# Nanobody substitutions against a MATH domain-containing protein

The target was a MATH domain-containing protein from Fagaceae, possibly a single domain of it: MIKEPPNRIMTWKIENFSKKDKVLYASQVYVVGELKWKILIYPNGFYNEAPKAISVFLDSVDCIAPDYKIFVDFKLRIRDQINNKHAEERAKHWFSASCNDWGFSQLLSRRDLEDASKGFLVDDTLIVEAEIMVMSTVK

The starting nanobody, numbered sequentially along its chain, was: QVQLQESGGGLVQPGGSLRLSCAASGDISDIYGVGWYRQSPGKQRELVATITRGGRTYHVYSVKGRFTISRENAKNAWYLQMNSLKPEDTGVYYCHAIRLTGPDSWGQGTQVTVSS

Backbone model:
């Protein structure tokens, strides 16, 4: 069953971004399509990549039953707060008990993040969004 | 809180194998991922391998092909299979949990000694 879920955009403001020194940060829980989600961010990038990019992933909080998969067509973006030229990528993924997060290891380069004219970091605040376009279940 | 307990260390000859185990207790739902770190005498603690709760793994170059990180969801346990061990692998191995809502958690460590 394919439906456009209500409240499909998850917006996470990350204040004091320059002071984020952990490998990984997680957003609050968002409910979309009666399922719980989080946005994950690696401020200095995912391990097998150079530490010059922001990595962002959509994470399914709910424990997915072993025989169930959830198909999700979604976008992840870091907002350009000045020029509306967002850093955005779209993915389709089957979320399951063995693979319950998906995303991009190189969503925004740190070079572009640190360029004030690019508008991604304003008042040391980064805005990260996940937008679910389509969600369906298959047993 | 999350408590981590390592086991499986010991003395082994070069070329041998060991399997380290990390058992978690407490608020396990808060764990996003687990990593193994090691500390050789006189050196800083260094990353060895990581695994997320979604199963994505990473191994540093020096252990790739020799070490394998894995997890067993039913037991809330993580493992580091170490094959083809070398003297430079000697050190204290620590289990590390990345927690979503609080400070990361560390185990107390288990000694691995590779010596002829």

All structures and outcomes here were computed predictions, not laboratory measurements.

## Step 1

The binder's CDR2 received Thr52 to Ile and Tyr58 to Trp. The starting design had no reliable pose, so neither old residue had assignable contacts. The pair produced a large predicted gain in binding and became the running best.

Ile52 lay against target Phe46, and Trp58 against target Tyr47, Asn48 and Glu49. The added nonpolar surface may have anchored the binder on this loop.

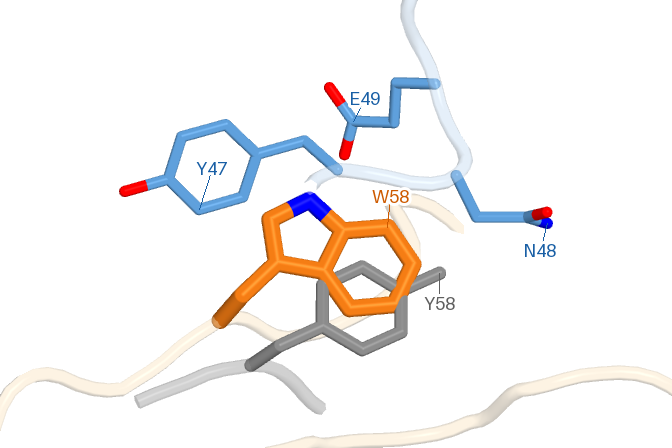
Tyr58 to Trp beside target Tyr47, Asn48 and Glu49, with the old side chain gray, the new one orange and target residues blue. Each close-up shows one of several predicted models, with close polar atoms joined by dashes; the text goes by what most predictions agree on, which may be fewer bonds.

## Step 2

The substitutions were Ile52 to Ser, Arg56 to Tyr and Arg99 to Ser. On the target, Ile52 had touched Phe46, Arg56 had met Trp102 and salt-bridged Asp101, and Arg99's backbone had hydrogen-bonded to Lys22. This binder was predicted to bind more strongly, and all three were kept.

The pose shifted. Ser52 retained target Phe46 and hydrogen-bonded to Asp101, while Ser99 had no stable contact. Tyr56 rested on target Phe57, Trp102 and Ser105, hydrogen-bonding to the last. Tyrosine plausibly suited this aromatic patch with its polar edge.

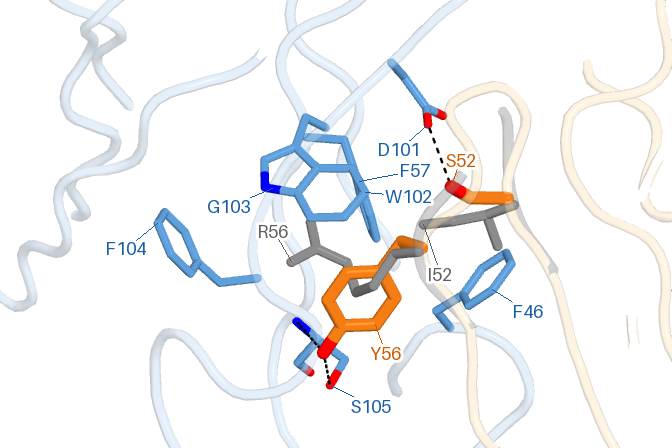
Arg56 to Tyr and Ile52 to Ser near target Phe46, Phe57, Asp101, Trp102 and Ser105, with the old binder overlaid on the new pose.

## Step 3

Next came Thr50 to Asn, Ile98 to Pro and Leu100 to Thr. On the target, Thr50 had contacted Tyr47 and Glu49; Ile98, Val23, Leu24 and nearby aromatics; and Leu100, Leu24 through Ala26. The binder was modelled as binding more tightly and became the running best.

Asn50 hydrogen-bonded to target Phe46's backbone, Pro98 kept Val23 and Leu24, and Thr100 kept leucine's partners. The new bond or a proline-stiffened CDR3 may have helped.

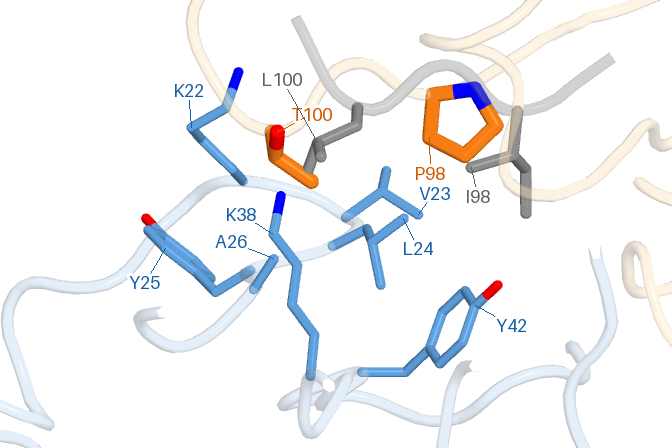
Leu100 to Thr and Ile98 to Pro beside target Val23, Leu24, Tyr25 and Ala26.

## Step 4

This step combined Asn50 to Ser, Ile51 to Phe and Gly54 to Pro. Asn50 had bonded to target Phe46, Ile51 had grazed it, and Gly54's backbone had bonded to target Asp101. The binder appeared, in the model, to bind far less tightly and was dropped.

Ser50 kept its bond and Phe51 remained peripheral. Pro54 touched target Phe57, Asp101 and Trp102, but binder positions 52 and 54 no longer hydrogen-bonded to Asp101. Proline, lacking a backbone NH, probably disturbed this turn.

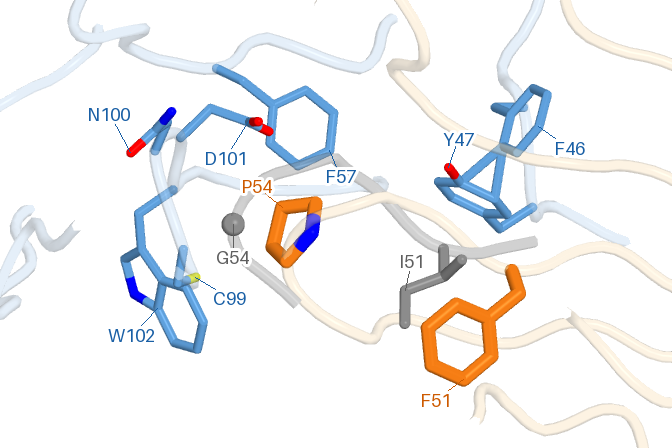
Gly54 to Pro and Ile51 to Phe near target Phe46, Phe57, Asp101 and Trp102.

## Step 5

The substitutions were Ser52 to Tyr, Arg53 to Tyr and Thr100 to Trp. On the target, Ser52 had bonded to Asp101, Arg53 had salt-bridged Asp59, and Thr100 had touched Leu24 through Ala26. They produced a large predicted loss and were discarded.

No reliable pose remained to inspect. Crowding and the missing positive charge were both possible causes.

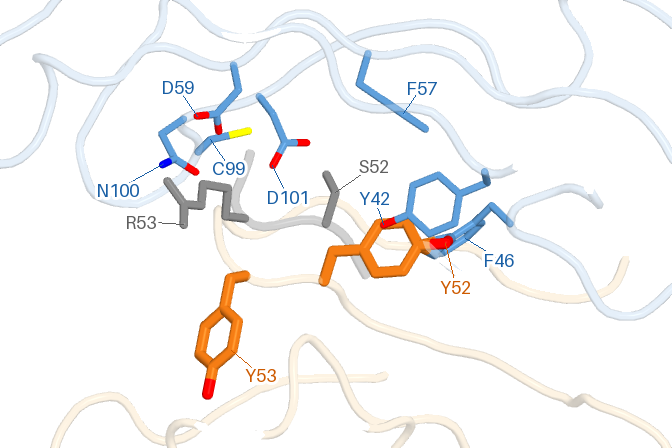
Arg53 to Tyr and Ser52 to Tyr, with target Phe46, Asp59 and Asp101.

## Step 6

Tyr32 to Met, in CDR1, accompanied Ser52 to Met. On the target, Tyr32 had touched Leu24, Leu40 and Asp59 and hydrogen-bonded to Lys38; Ser52 had bonded to Asp101. Predicted binding was weaker, so the running best stood.

Met32 kept the leucines, and Met52 reached target Tyr42 and Phe57. Both hydrogen bonds vanished, however, and binder Arg53 lost packing. Extra nonpolar contact apparently could not replace the hydroxyls.

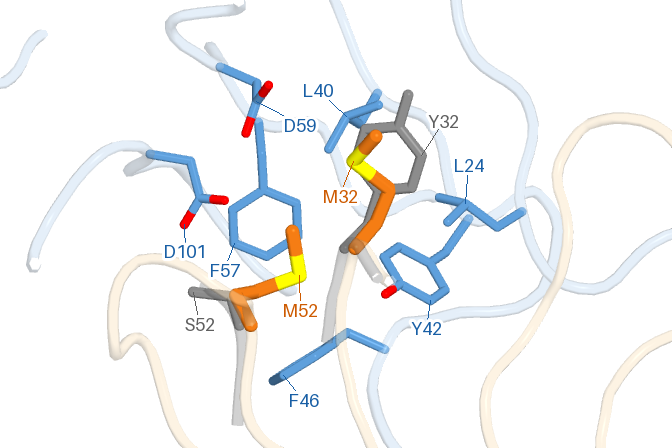
Tyr32 to Met and Ser52 to Met among target Leu24, Leu40, Phe46 and Asp101.

## Step 7

Tyr32 to Trp came with Pro98 to Leu and Ser99 to Arg. Tyr32 had bonded to target Lys38, Pro98 had touched Val23 and Leu24, and Ser99's backbone had, in the running best, bonded to Lys22. This binder was predicted to bind much more loosely and was set aside.

Leu98 added target Tyr42 and Arg99 kept the backbone bond. Trp32 touched target Lys38 without hydrogen-bonding, and its bulk may explain why binder Arg53 lost packing against Asp59.

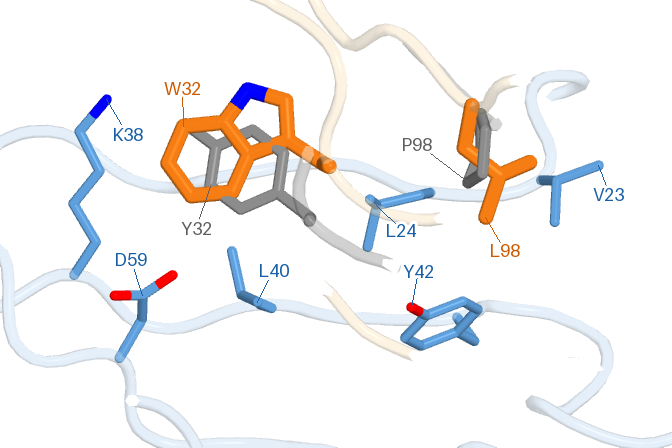
Tyr32 to Trp and Pro98 to Leu near target Val23, Leu24, Lys38 and Tyr42.

## Step 8

The substitutions were Arg53 to Ser and Gly54 to Ser. Arg53 had paired with target Asp59 and lain along Cys99 through Asp101, while Gly54 had bonded to Asp101. The binder appeared far weaker in the prediction and was not kept.

Both serines hydrogen-bonded to target Asp101, but the salt bridge and binder Ser52's bond disappeared. Short, neutral groups seemed poor substitutes for arginine's reach and charge.

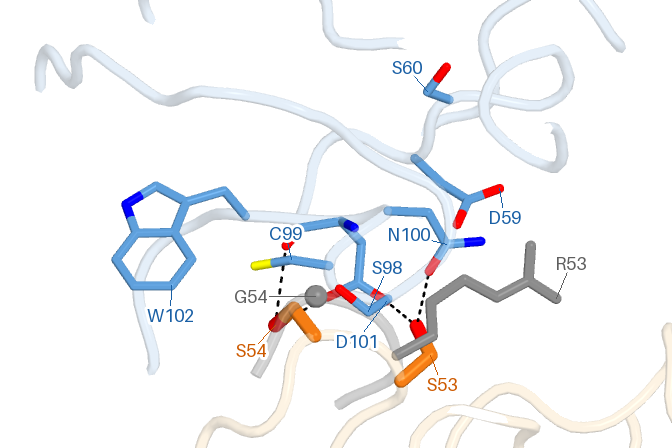
Arg53 to Ser and Gly54 to Ser beside target Asp59, Asn100 and Asp101.

## Step 9

This step made Asn50 to Ser, Ile51 to Thr and Arg53 to Gln. Asn50 had bonded to target Phe46, Ile51 had brushed it, and Arg53 had paired with Asp59. The result was a large predicted loss, leaving the running best unchanged.

Ser50 made no hydrogen bond this time, and Thr51 stayed marginal. Gln53 contacted target Asn100 and Asp101 but not Asp59, again suggesting that charge mattered.

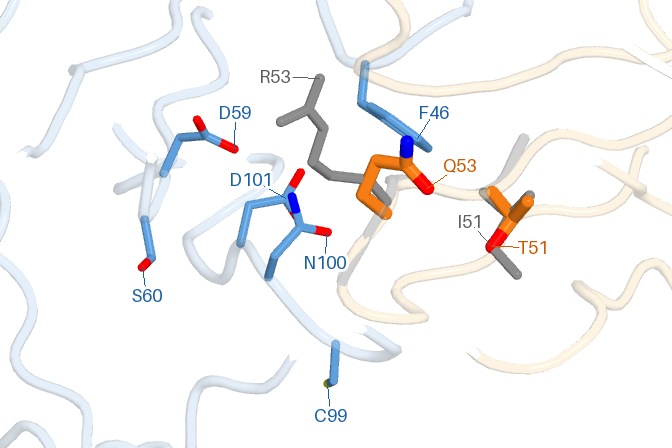
Arg53 to Gln and Ile51 to Thr near target Phe46, Asp59 and Asn100.

## Step 10

Trp58 to Leu joined Gly102 to Ser and Asp104 to Met. Trp58 had covered target Phe46 through Glu49, Gly102's backbone had bonded to Lys22, and Asp104 had skimmed Lys22 and Val23. Predicted binding was much weaker, and the variant was dropped.

Leu58 reached only target Phe46 and Tyr47, while Ser102 and Met104 made no lasting contact. Reduced loop coverage and a loosened CDR3 could each have contributed.

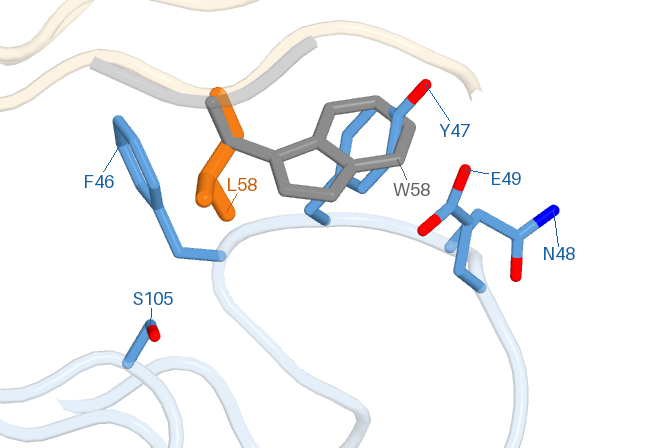
Trp58 to Leu against target Phe46, Tyr47, Asn48 and Glu49.

## Step 11

The substitutions were Asn50 to Trp and Ser99 to Glu. Asn50 had bonded to target Phe46's backbone, and Ser99's backbone to target Lys22. This binder was expected to bind far more loosely and was discarded.

Glu99 preserved its bond. Trp50 touched target Tyr42 and Phe46 without hydrogen-bonding, and binder Leu47 lost target Tyr47 and Asn48. The large ring may have displaced its neighbors.

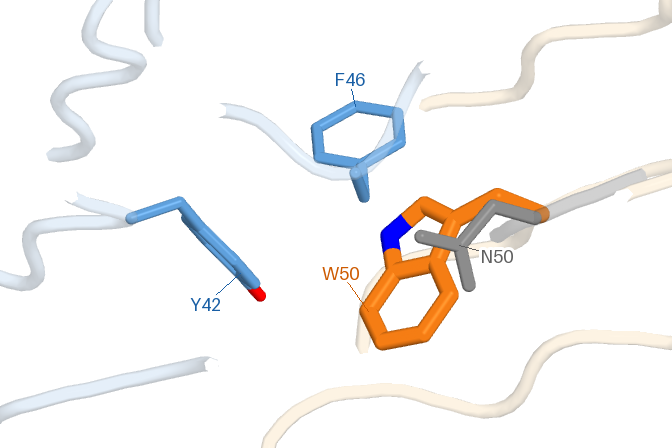
Asn50 to Trp beside target Tyr42 and Phe46.

## Step 12

Ile51 to Arg came with Ser52 to Ile and Tyr56 to Asp. On the target, Ile51 had grazed Phe46, Ser52 had bonded to Asp101, and Tyr56 had stretched from Phe46 to Ser105. The binder appeared less tightly bound in the model and was not retained.

Arg51 stayed peripheral, and Ile52 traded the hydrogen bond for packing. Asp56 kept only target Phe46 and Phe57, probably being too short and polar for this aromatic patch.

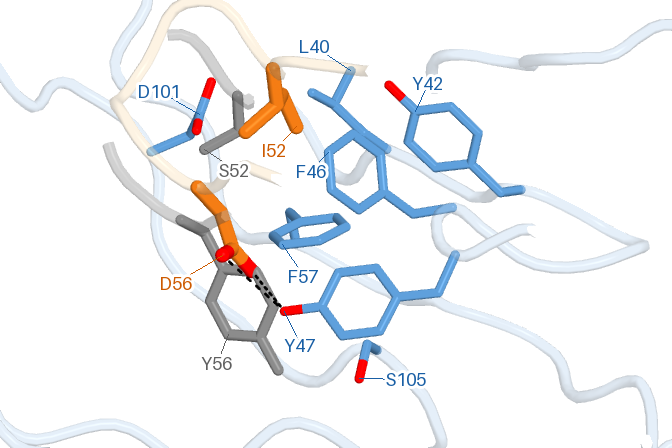
Tyr56 to Asp and Ser52 to Ile near target Phe46, Phe57, Asp101 and Ser105.

## Step 13

The substitutions were Gly54 to Ala, Gly102 to Arg and Asp104 to Tyr. The glycine backbones had bonded to target Asp101 and Lys22, respectively, and Asp104 had made little contact. They produced a large predicted loss and were dropped.

Without a reliable pose, contacts offered no explanation. Either glycine may have allowed a backbone shape that other residues resist.

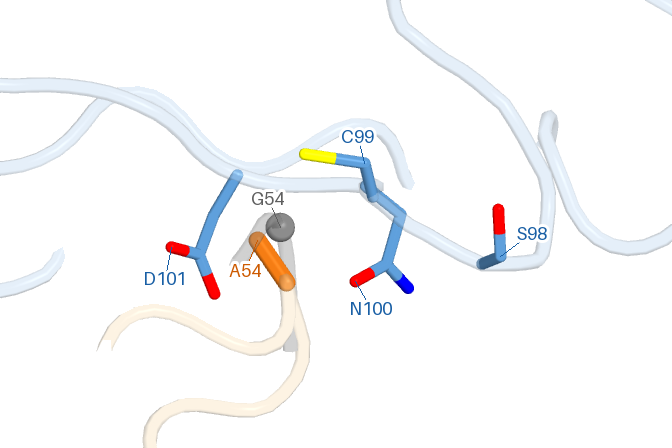
Gly54 to Ala, with target Ser98, Cys99, Asn100 and Asp101.

## Step 14

This step combined Tyr32 to Phe, Ser52 to Asn and Arg53 to Trp. The old residues had bonded to target Lys38, Asp101 and Asp59, respectively. Predicted binding was far weaker, and the running best stood.

Phe32 kept target Leu24 and Leu40, Asn52 kept Phe46, and Trp53 touched only Asn100. Losing the polar bonds together probably explained the decline.

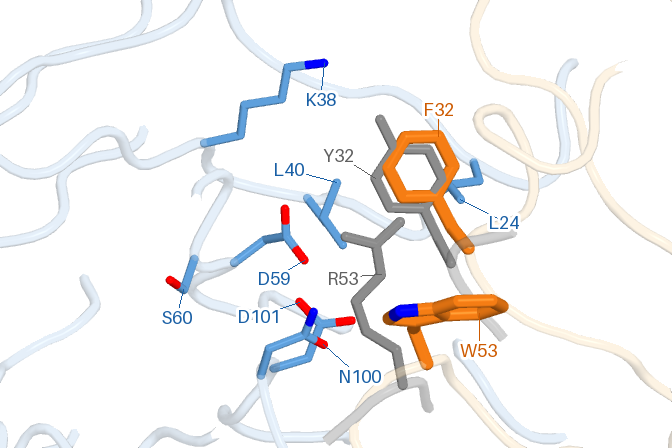
Tyr32 to Phe and Arg53 to Trp near target Leu24, Lys38, Asp59 and Asn100.

## Step 15

Gly54 to Leu accompanied Tyr56 to Phe and Thr57 to Arg. On the target, Gly54 had bonded to Asp101, Tyr56 had bonded to Ser105 amid aromatic packing, and Thr57 had brushed Phe46. The binder was modelled as much more loosely bound and was set aside.

Leu54 gained packing but lost the backbone bond, Phe56 retained only target Trp102, and Arg57 grazed Tyr47. Both the glycine and the hydroxyl may have helped seat CDR2.

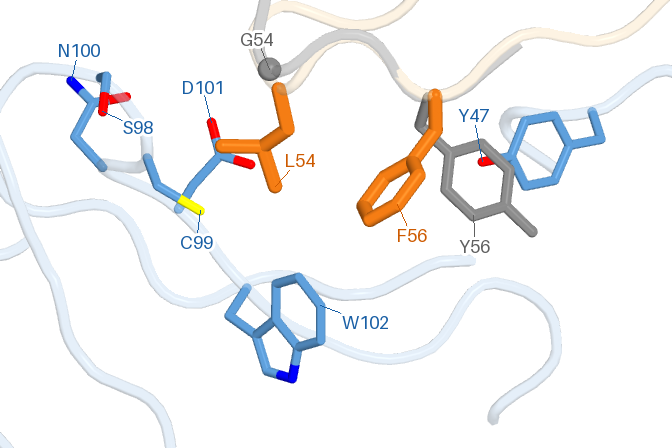
Tyr56 to Phe and Gly54 to Leu near target Cys99, Asp101 and Trp102, with the old binder overlaid on the new pose.

## Step 16

The substitutions were Asn50 to Leu, Ile51 to Tyr and Gly102 to Asp. Asn50 had bonded to target Phe46, Ile51 had skimmed it, and Gly102 had bonded to Lys22. The binder appeared far weaker in the prediction and was discarded.

Asp102 kept its backbone bond, Tyr51 had no stable contact, and Leu50 touched target Phe46 without hydrogen-bonding. Binder Ser52 also lost its bond to target Asp101, suggesting that CDR2 sat less well.

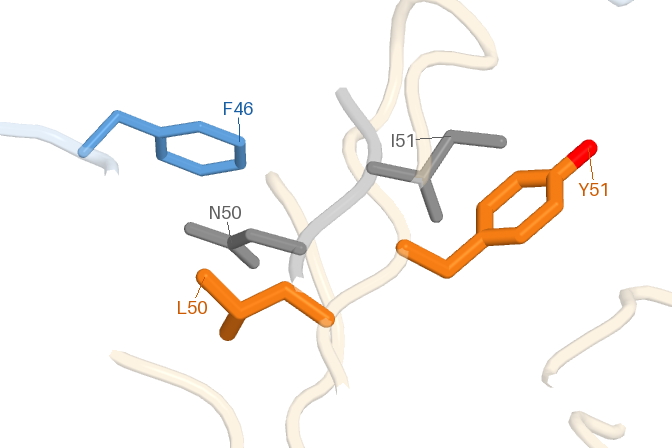
Asn50 to Leu and Ile51 to Tyr beside target Phe46.

## What the predictions favored

The overall best design came from step 3, with a confidently modelled interface and far stronger predicted binding than the start: QVQLQESGGGLVQPGGSLRLSCAASGDISDIYGVGWYRQSPGKQRELVANISRGGYTWHVYSVKGRFTISRENAKNAWYLQMNSLKPEDTGVYYCHAPSTTGPDSWGQGTQVTVSS

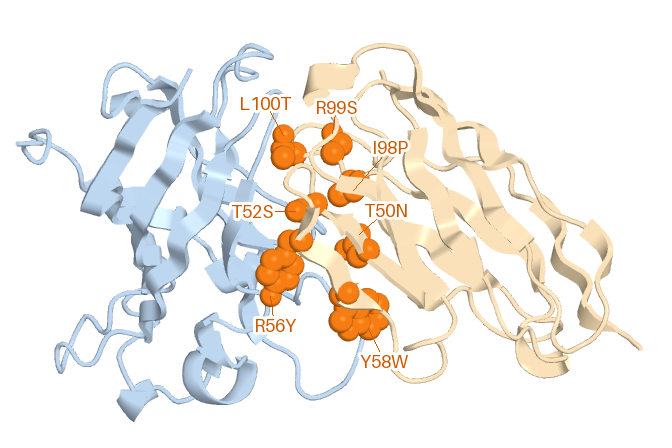
The final complex, with the target pale blue, the binder pale orange and side chains differing from the start as orange spheres.

Because substitutions always came in groups, preferences at single positions remained inferences. The predictions favored a CDR2 with broad aromatics: Trp58 over the target's Phe46–Glu49 loop, and Tyr56 against target Phe57 and Trp102 with its hydroxyl near Ser105. Small polar residues suited binder positions 50 and 52, with Asn bonding to target Phe46's backbone and Ser to Asp101. Arg53 supplied a long, positive partner for target Asp59, and Gly54 a backbone bond to Asp101.

Elsewhere, they favored binder Tyr32, packed on target Leu24 and Leu40 and bonded to Lys38. In CDR3, compact Pro98 and Thr100 covered target Val23 through Ala26, while the backbones of Ser99 and Gly102 held Lys22.

The changes to avoid, by these predictions, were replacing binder Gly54 or Gly102, removing Arg53's charge, adding bulk at positions 50 or 52, shrinking Trp58, and giving up the hydroxyl of Tyr32 or Tyr56. Extra packing repeatedly failed to compensate for lost polar bonds.